# Editing a nanobody against a PUA-like domain protein

The nanobody covered a patch of helix, strand and loop where hydrophobic side chains lay among acidic and basic ones. This surface belonged to the rRNA small subunit methyltransferase F RNA-binding PUA-like domain-containing protein from Thermococci. All structures and binding outcomes here were computed, not measured.

Target: MDVRELLIEQYGYAPDDLVLEVRGKRIYAYKPCELKEEGHEGIYIGAIEKDGIRLTIEGAFIIGPKAEKNVIELDDEKARAWMSGKDVEVGVKGNAWVILKWRNFWLGGGKLVDGVVKNYVPKERRLVL

Starting nanobody: QVQLQESGGGLEQAGDSLRLSCAASGLTVRFSNMGWFRQAPGKEREFVAYIDLLGEDTYYTNSVKGRFTISRDNAKNTVYLQMNSLKPEDTAVYYCARIRINADYTSTSSVAYWGQGTQVTVSS

Co-folded model of the target and the binder:
């Protein structure tokens, strides 16, 4: 309930049909019926940071399509750089946790700091160039 | 319904200490950016102290650094302002605030919810 308020404030949307569970700094999502399945830990969708919620790639996929704000679309060149683990220049002022989108793909969350989005793509999820 | 209720204000002498409390309902302090602001007579409401979502970093206006400490008790859903070495210039109404994420925490325009305020008066 409470972390939903952060998601709505930050992105304009929180999933109504998922249970959201906070374990430490991490937010996990699952369907109500998944609680009865042995070994099911839910999907890691985001982390609580000092000034907001950073979404994972999975979190961006779940939240991004219905988000009302803090979504940045990347062109092909910047999307390639982003998925290779690089920060990207976007030229948009502000300081915010944002969701990155490329075409029909959701690339996870990043931290916008005065025109640059800092990369949080996990090393194991990065493209090798 | 969000409510922030300050308490602990009063009349103090210079050099004394005072602790303000802010009990929250309708929001969870653990998942909130929280701060304290104050308004002295005839002046604009100004930033005093801020505590981030993780509770690991705190920030203060320069005039209170080293004297004031913001903290929180997540189990009691309460934010505190410990005010040491009080000075007459600390005289003000003190407001607890829930501050919007992705916003300038020193600006009153970034505050989502205000408390009612508690008066602190410091005589020399």
């Amino acid at each position: 309930m409470d972390v939903r308020e952060l998601l709505i404030e930050q992105y304009g949307y929180a999933p109504d049909d998922l249970v959201l569970e906070v374990r430490g700094k991490r937010i996990y999502a699952y369907k109500p019926c998944e609680l009865k399945e042995e070994g099911h830990e839910g999907i890691y969708i985001g982390a609580i940071e000092k000034d907001g919620i950073r979404l994972t790639i999975e979190g961006a996929f779940i939240i991004g399509p219905k988000a009302e704000k803090n979504v940045i679309e990347l062109d092909d060149e910047k999307a390639r750089a982003w998925m290779s683990g690089k920060d990207v220049e976007v030229g948009v002022k502000g300081n915010a946790w944002v969701i990155l989108k490329w075409r029909n793909f959701w690339l996870g969350g990043g931290k916008l700091v005065d025109g640059v989005v800092k990369n949080y793509v996990p090393k194991e999820r990065r493209l090798v160039l | 319904q969000v409510q922030l209720q300050e308490s602990g204000g009063g009349l103090e002498q210079a050099g004394d200490s005072l602790r303000l409390s802010c009990a929250a309902s309708g929001l969870t302090v653990r998942f909130s950016n929280m701060g304290w602001f104050r308004q002295a007579p005839g002046k604009e409401r100004e930033f005093v102290a801020y505590i981030d979502l993780l509770g690991e970093d705190t920030y203060y206006t320069n005039s209170v650094k080293g004297r004031f400490t913001i903290s929180r008790d997540n189990a009691k859903n309460t934010v505190y302002l410990q005010m040491n070495s009080l000075k007459p210039e600390d005289t003000a109404v003190y407001y607890c605030a829930r501050i919007r994420i992705n916003a300038d925490y020193t600006s009153t325009s970034s505050v989502a919810y205000w408390g009612q305020g508690t008066q602190v008066t410091v005589s020399s």

Numbering runs sequentially along each chain, without an antibody scheme. At the start, the binder's CDR1 lay by the target's amino-terminal end, CDR2 along the stretch from Ile48 to Gly52, and CDR3 against Glu9, Gln10 and Ala96. Each trial edited the working design, meaning the best so far, and was compared with it.

## Trial 1: N33I and E56Q

In CDR1, Asn33 grazed the target's Lys50, while Glu56 in CDR2 formed a salt bridge with the target's Lys25. Swapping in N33I and E56Q gave a stronger predicted binder, and both were carried forward. Ile33 brushed the target's Lys50 and Asp51, and Gln56 had no lasting contact. The salt bridge was apparently dispensable, but the contacts did not explain the gain, and neither edit could be credited alone.

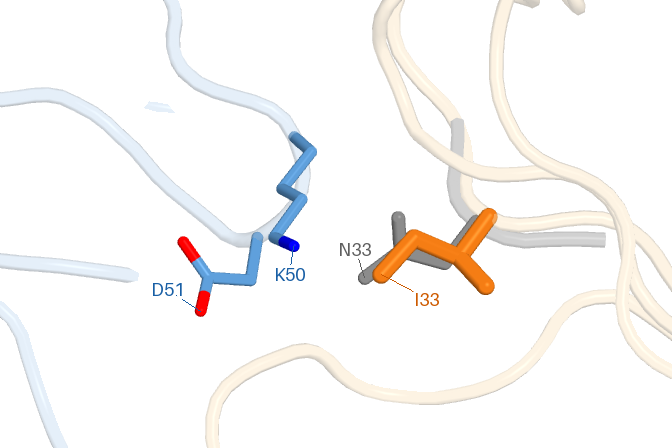
N33I beside the target's Lys50 and Asp51, with the old side chain gray, the new one orange and target residues blue. Dashes in these pictures mark polar contacts in a single prediction; the text goes by what most predictions agree on, which may be fewer bonds.

## Trial 2: D52Q

Asp52 in CDR2 rested against the target's Lys50. Introducing D52Q brought a decline in predicted binding, and the edit was dropped. Gln52 still lay against that lysine, so the loss may have come from removing a negative charge near a positive one.

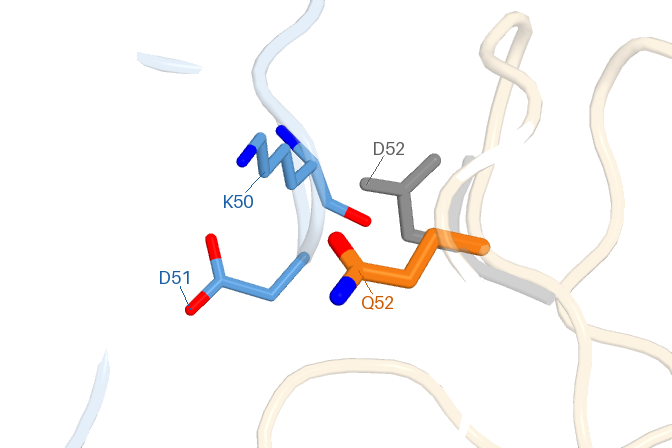
D52Q with the target's Lys50 and Asp51.

## Trial 3: M34F and L53Q

Met34 in CDR1 had no persistent target contact. Leu53 in CDR2 nestled against the target's Ile48, Lys50, Asp51 and Gly52, with a backbone-to-backbone hydrogen bond to Lys50. M34F and L53Q left the predicted hold far looser and were discarded. The variant could not be placed reliably on the target. A polar amide may have suited the leucine's niche poorly, or phenylalanine may have disturbed the nanobody's core.

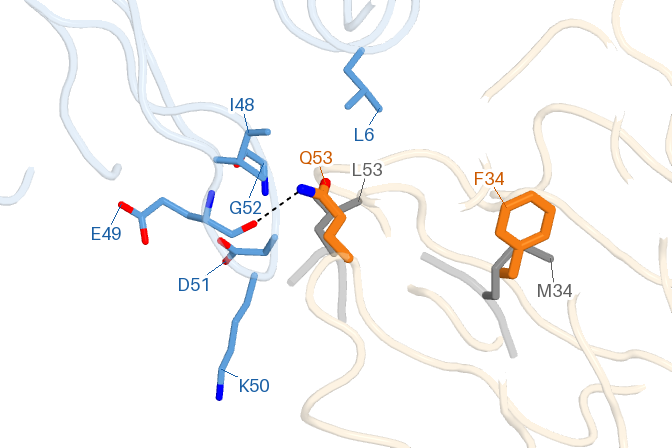
L53Q and M34F with the target's Leu6 and Ile48 through Gly52.

## Trial 4: L54Y and R98Y

Leu54 in CDR2 lay against the target's Lys25, Ile48, Glu49 and Lys50, and Arg98 in CDR3 formed a salt bridge with the target's Glu9. After L54Y and R98Y, the binder was predicted to hold on far more loosely, and neither was kept. No dependable binding arrangement emerged. A poorly fitting ring at 54, the lost charge at 98, or both could have been responsible.

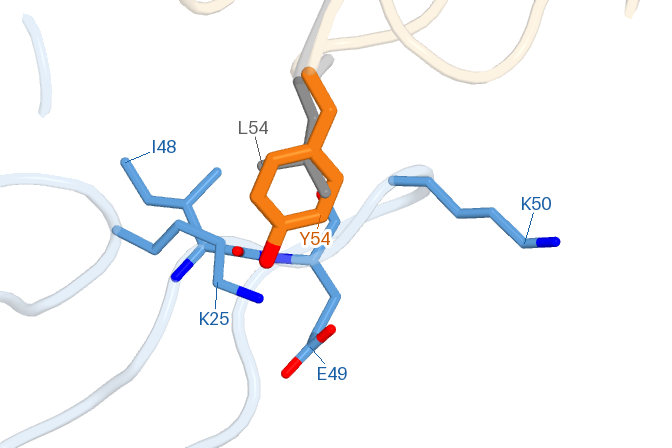
L54Y, laid onto the earlier design's pose, with the target's Lys25, Ile48, Glu49 and Lys50.

## Trial 5: L54V

This edit shortened Leu54 alone, at its seat between the target's Lys25 and Ile48 through Lys50. With L54V, the modelled binder gripped the target worse, so leucine stayed. The nanobody took a different pose, with Val54 against the target's Val92 and Leu112. Valine is hydrophobic too, but branches closer to the backbone and probably could not fill the original site as leucine did.

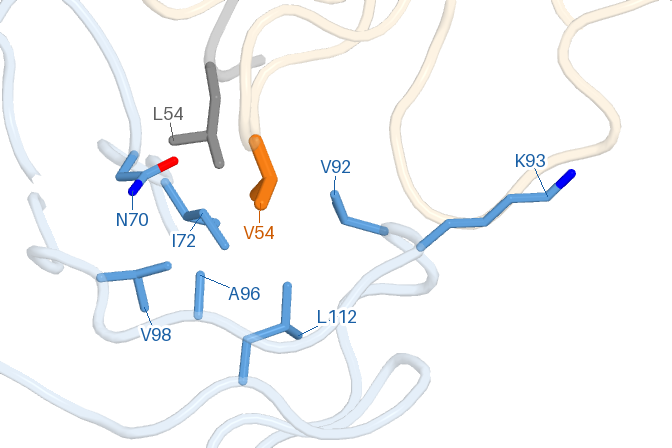
L54V, with the old binder laid onto the new pose, near the target's Val92 and Leu112.

## Trial 6: I101L

Ile101 in CDR3 sat against the target's Leu6, Glu9 and Gln10, and its backbone hydrogen-bonded to Glu9. Swapped into the working design, I101L boosted predicted binding and was carried forward. Leu101 kept those contacts and also reached the target's Gly52, while the neighboring binder residue Asn102 gained hydrogen bonds to the target's Gln10 and Asp51 backbone. Moving the side chain's branch outward seemed to let the loop settle more closely.

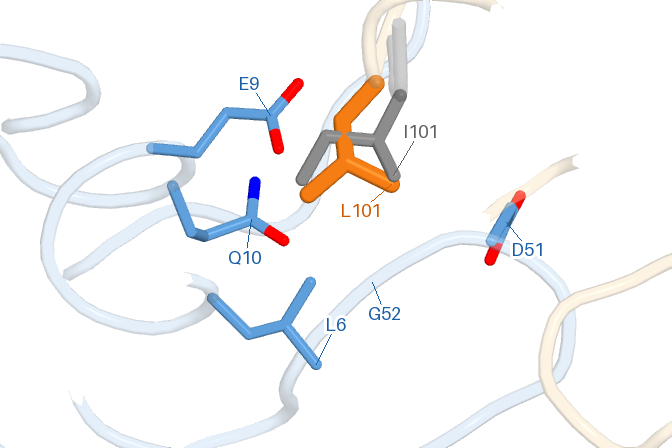
I101L with the target's Leu6, Glu9, Gln10, Asp51 and Gly52.

## Trial 7: D52N

Asp52, leaning on the target's Lys50, was exchanged for its neutral look-alike. Swapping in D52N gave a much weaker predicted binder, and aspartate was retained. The pose changed, and Asn52 hydrogen-bonded to the backbone of the target's Lys93. Since asparagine nearly matches aspartate in shape, charge was the likelier requirement, consistent with the glutamine result.

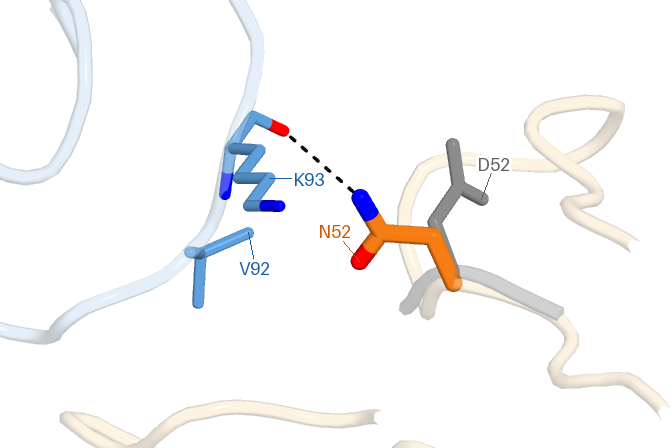
D52N, with the old binder laid onto the new pose, near the target's Val92 and Lys93.

## Trial 8: G55D and N102G

Gly55 in CDR2 made no sustained target contact. Asn102 in CDR3 hydrogen-bonded to the target's Gln10 and Asp51 backbone and rested on its Ala96. Introducing G55D and N102G produced a decline in computed binding, and both were set aside. Asp55 found no steady partner, Gly102 only skimmed the target's Asn95, and the binder's Leu101 lost contact with the target's Gln10. Removing the side chain at 102 was a plausible cause, though replacing the flexible Gly55 could also have strained CDR2.

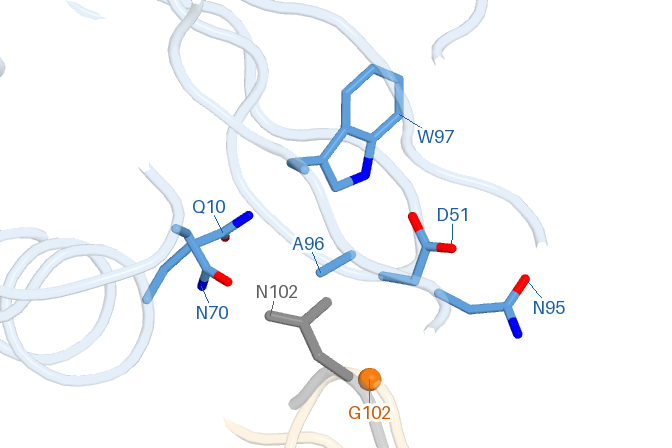
N102G with the target's Gln10, Asp51, Asn95 and Ala96.

## Trial 9: T28R and L54V

Thr28 in CDR1 lightly touched the target's Asp2, and Leu54 now lay against the target's Ile48, Glu49 and Lys50. T28R and L54V left the modelled hold much looser, and the working design stood. Arg28 had no stable contact, and Val54 again met the target's Val92 and Leu112 in an altered pose. That echo of trial 5 pointed to valine, but the background had changed, so arginine's share remained unknown.

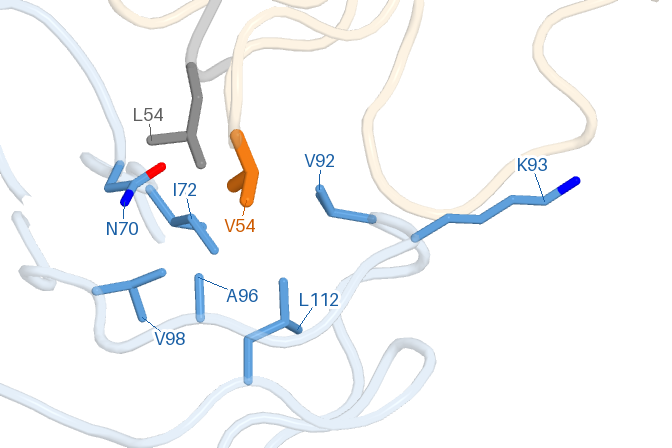
L54V, with the old binder laid onto the new pose, beside the target's Val92 and Leu112.

## Trial 10: L54A

Leu54, against the target's Ile48, Glu49 and Lys50, was trimmed to a methyl group. After L54A, the binder was expected to hold on far more loosely, and the edit was rejected. Ala54 kept no regular contact. The binder's Asp57 also lost its salt bridge to the target's Lys50, and its Leu101 came away from the target's Gly52. Leucine's reach therefore appeared to steady the wider interface.

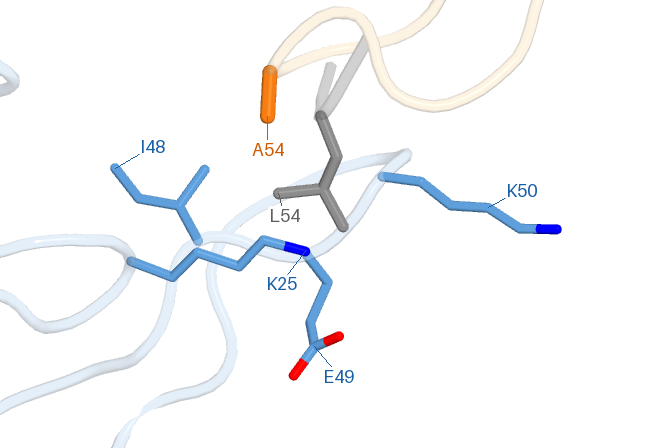
L54A with the target's Lys25, Ile48, Glu49 and Lys50.

## Trial 11: N102H

Asn102 linked the target's Gln10 and Asp51 backbone through hydrogen bonds and touched its Ala96. With N102H, the binder was predicted to grip about the same, so asparagine stayed. His102 lay against the target's Gln10, Ala96 and Trp97 and hydrogen-bonded to the backbones of Asp51 and Trp97. These additions may have been offset by losing the Gln10 hydrogen bond and the contact between the binder's Leu101 and the target's Gly52.

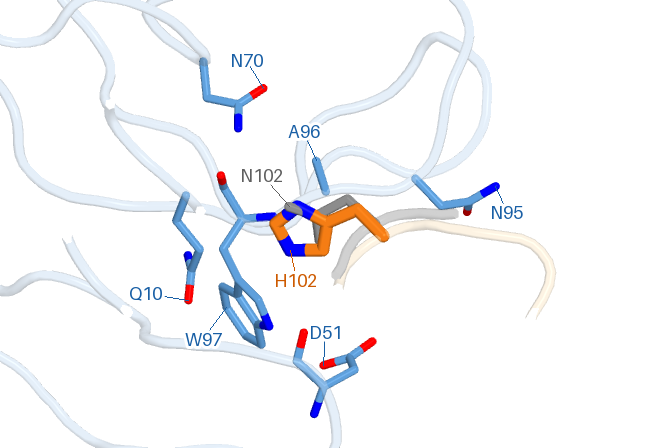
N102H with the target's Gln10, Asp51, Ala96 and Trp97.

## Trial 12: L53W

Leu53 fitted among the target's Leu6, Ile48, Lys50, Asp51 and Gly52, its backbone bonded to that of Lys50. Swapped into the working design, L53W severely impaired predicted binding and was not kept. The modelling settled on no trustworthy placement. Together with the glutamine variant, this suggested a niche suited to a medium-sized nonpolar side chain, with too little room for an indole.

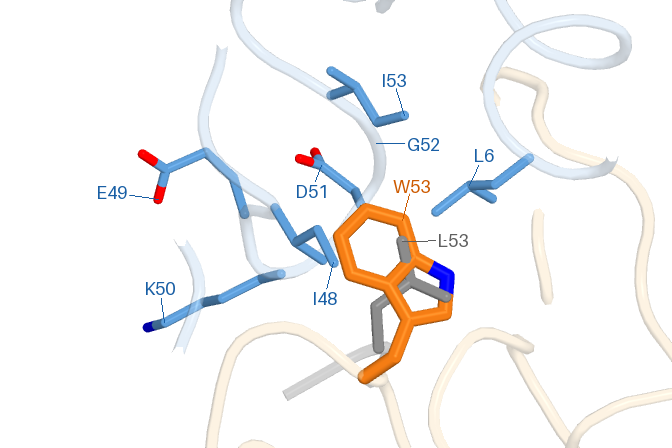
L53W, laid onto the earlier design's pose, with the target's Leu6, Ile48 and Lys50 through Gly52.

## Trial 13: F31I

Phe31 in CDR1 covered the target's Asp2, Val3, Leu6, Val22 and Ile48. Swapping in F31I gave a far weaker predicted binder, and phenylalanine remained. Ile31 reached only the target's Asp2 and Leu6, and the binder's Asn102 lost its hydrogen bonds to the target's Gln10 and Asp51. The broad ring probably spanned this hydrophobic patch in a way isoleucine could not.

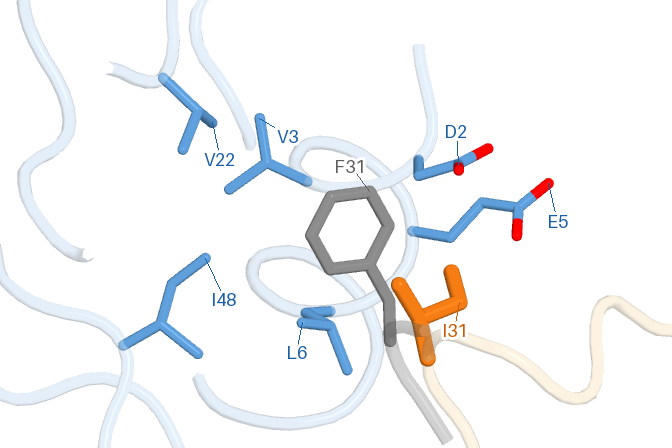
F31I with the target's Asp2, Val3, Leu6, Val22 and Ile48.

## Trial 14: T28D

Thr28 in CDR1 made only glancing contact with the target's Asp2. Introducing T28D brought an improvement in predicted binding, and it joined the working design. Asp28 rested on the target's Met1. In CDR2, Gln56 gained a hydrogen bond to the target's Ile48 backbone and contact with its Lys50, while Leu54 drew away from the target's Glu49 and Lys50. The acid may have favored the positively charged amino terminus, though no salt bridge appeared, and the CDR2 shifts had no clear explanation.

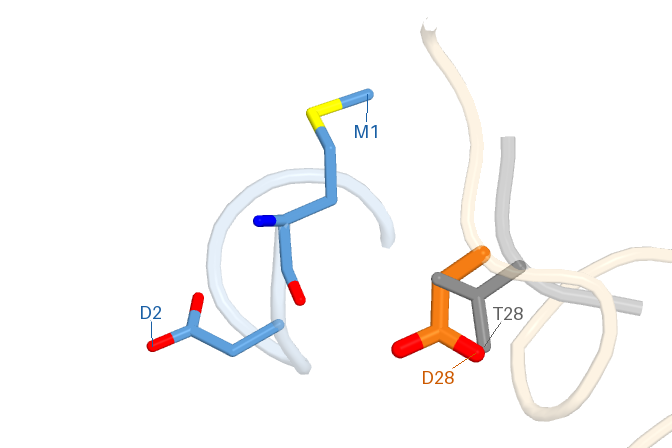
T28D with the target's Met1 and Asp2.

## Trial 15: D52F

Asp52 still lay against the target's Lys50. D52F left the computed hold far looser and was discarded. No credible pose was found. Like both amides, phenylalanine removed the negative charge, and its ring may also have crowded the target's loop.

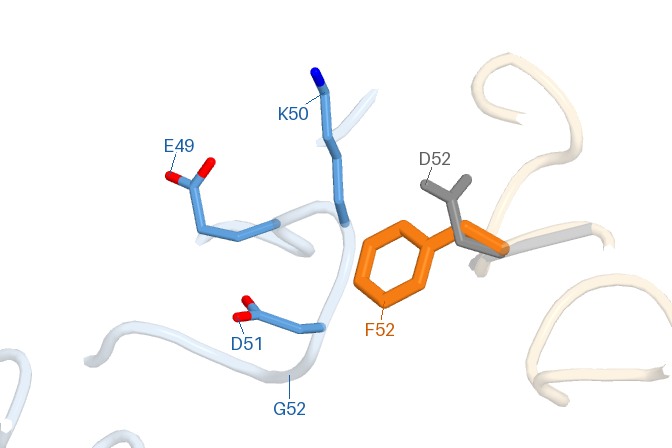
D52F, laid onto the earlier design's pose, with the target's Glu49 through Gly52.

## Trial 16: G26D and L27A

Gly26 and Leu27 in CDR1 each just brushed the target's Met1. After G26D and L27A, the binder was predicted to hold on much more loosely, and neither was adopted. Its position on the target became uncertain. Such faint contacts did not explain the loss, and either edit might have altered the shape of CDR1.

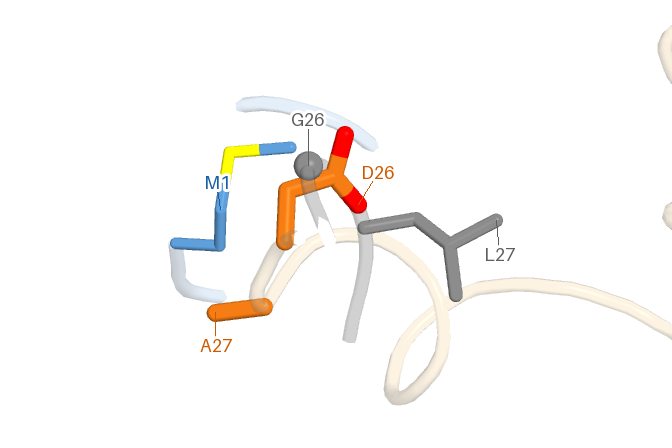
G26D and L27A, laid onto the earlier design's pose, with the target's Met1.

## What this target wants from a binder

The best design came from trial 14 and carried T28D, N33I, E56Q and I101L. It was predicted to bind far better than the starting nanobody, with a confidently modelled interface.

Final nanobody: QVQLQESGGGLEQAGDSLRLSCAASGLDVRFSIMGWFRQAPGKEREFVAYIDLLGQDTYYTNSVKGRFTISRDNAKNTVYLQMNSLKPEDTAVYYCARIRLNADYTSTSSVAYWGQGTQVTVSS

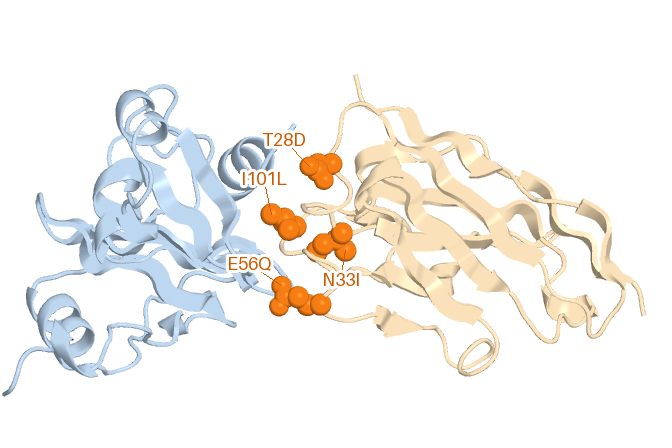
The final complex, with the target pale blue, the binder pale orange and side chains that differ from the start as orange spheres.

The predictions favored a closely fitted hydrophobic center: an aromatic ring at binder position 31 over the target's Val3, Leu6, Val22 and Ile48, leucines at 53 and 54 around the target's Ile48, and leucine at 101 against the target's Leu6, Glu9 and Gln10.

Around that center, they favored aspartate at 52 beside the target's Lys50, aspartate at 28 by its Met1, and a hydrogen-bonding asparagine or histidine at 102. Ile33 and Gln56 were supported only as a pair. The binder's Asp57 and Arg98 formed salt bridges with the target's Lys50 and Glu9, respectively, but neither was tested alone.

The predictions argued against neutralizing position 52, shortening 54, enlarging 53 to tryptophan or replacing the ring at 31 with isoleucine. The paired edits also suggested caution with a polar residue at 53, glycine at 102 and changes at the base of CDR1.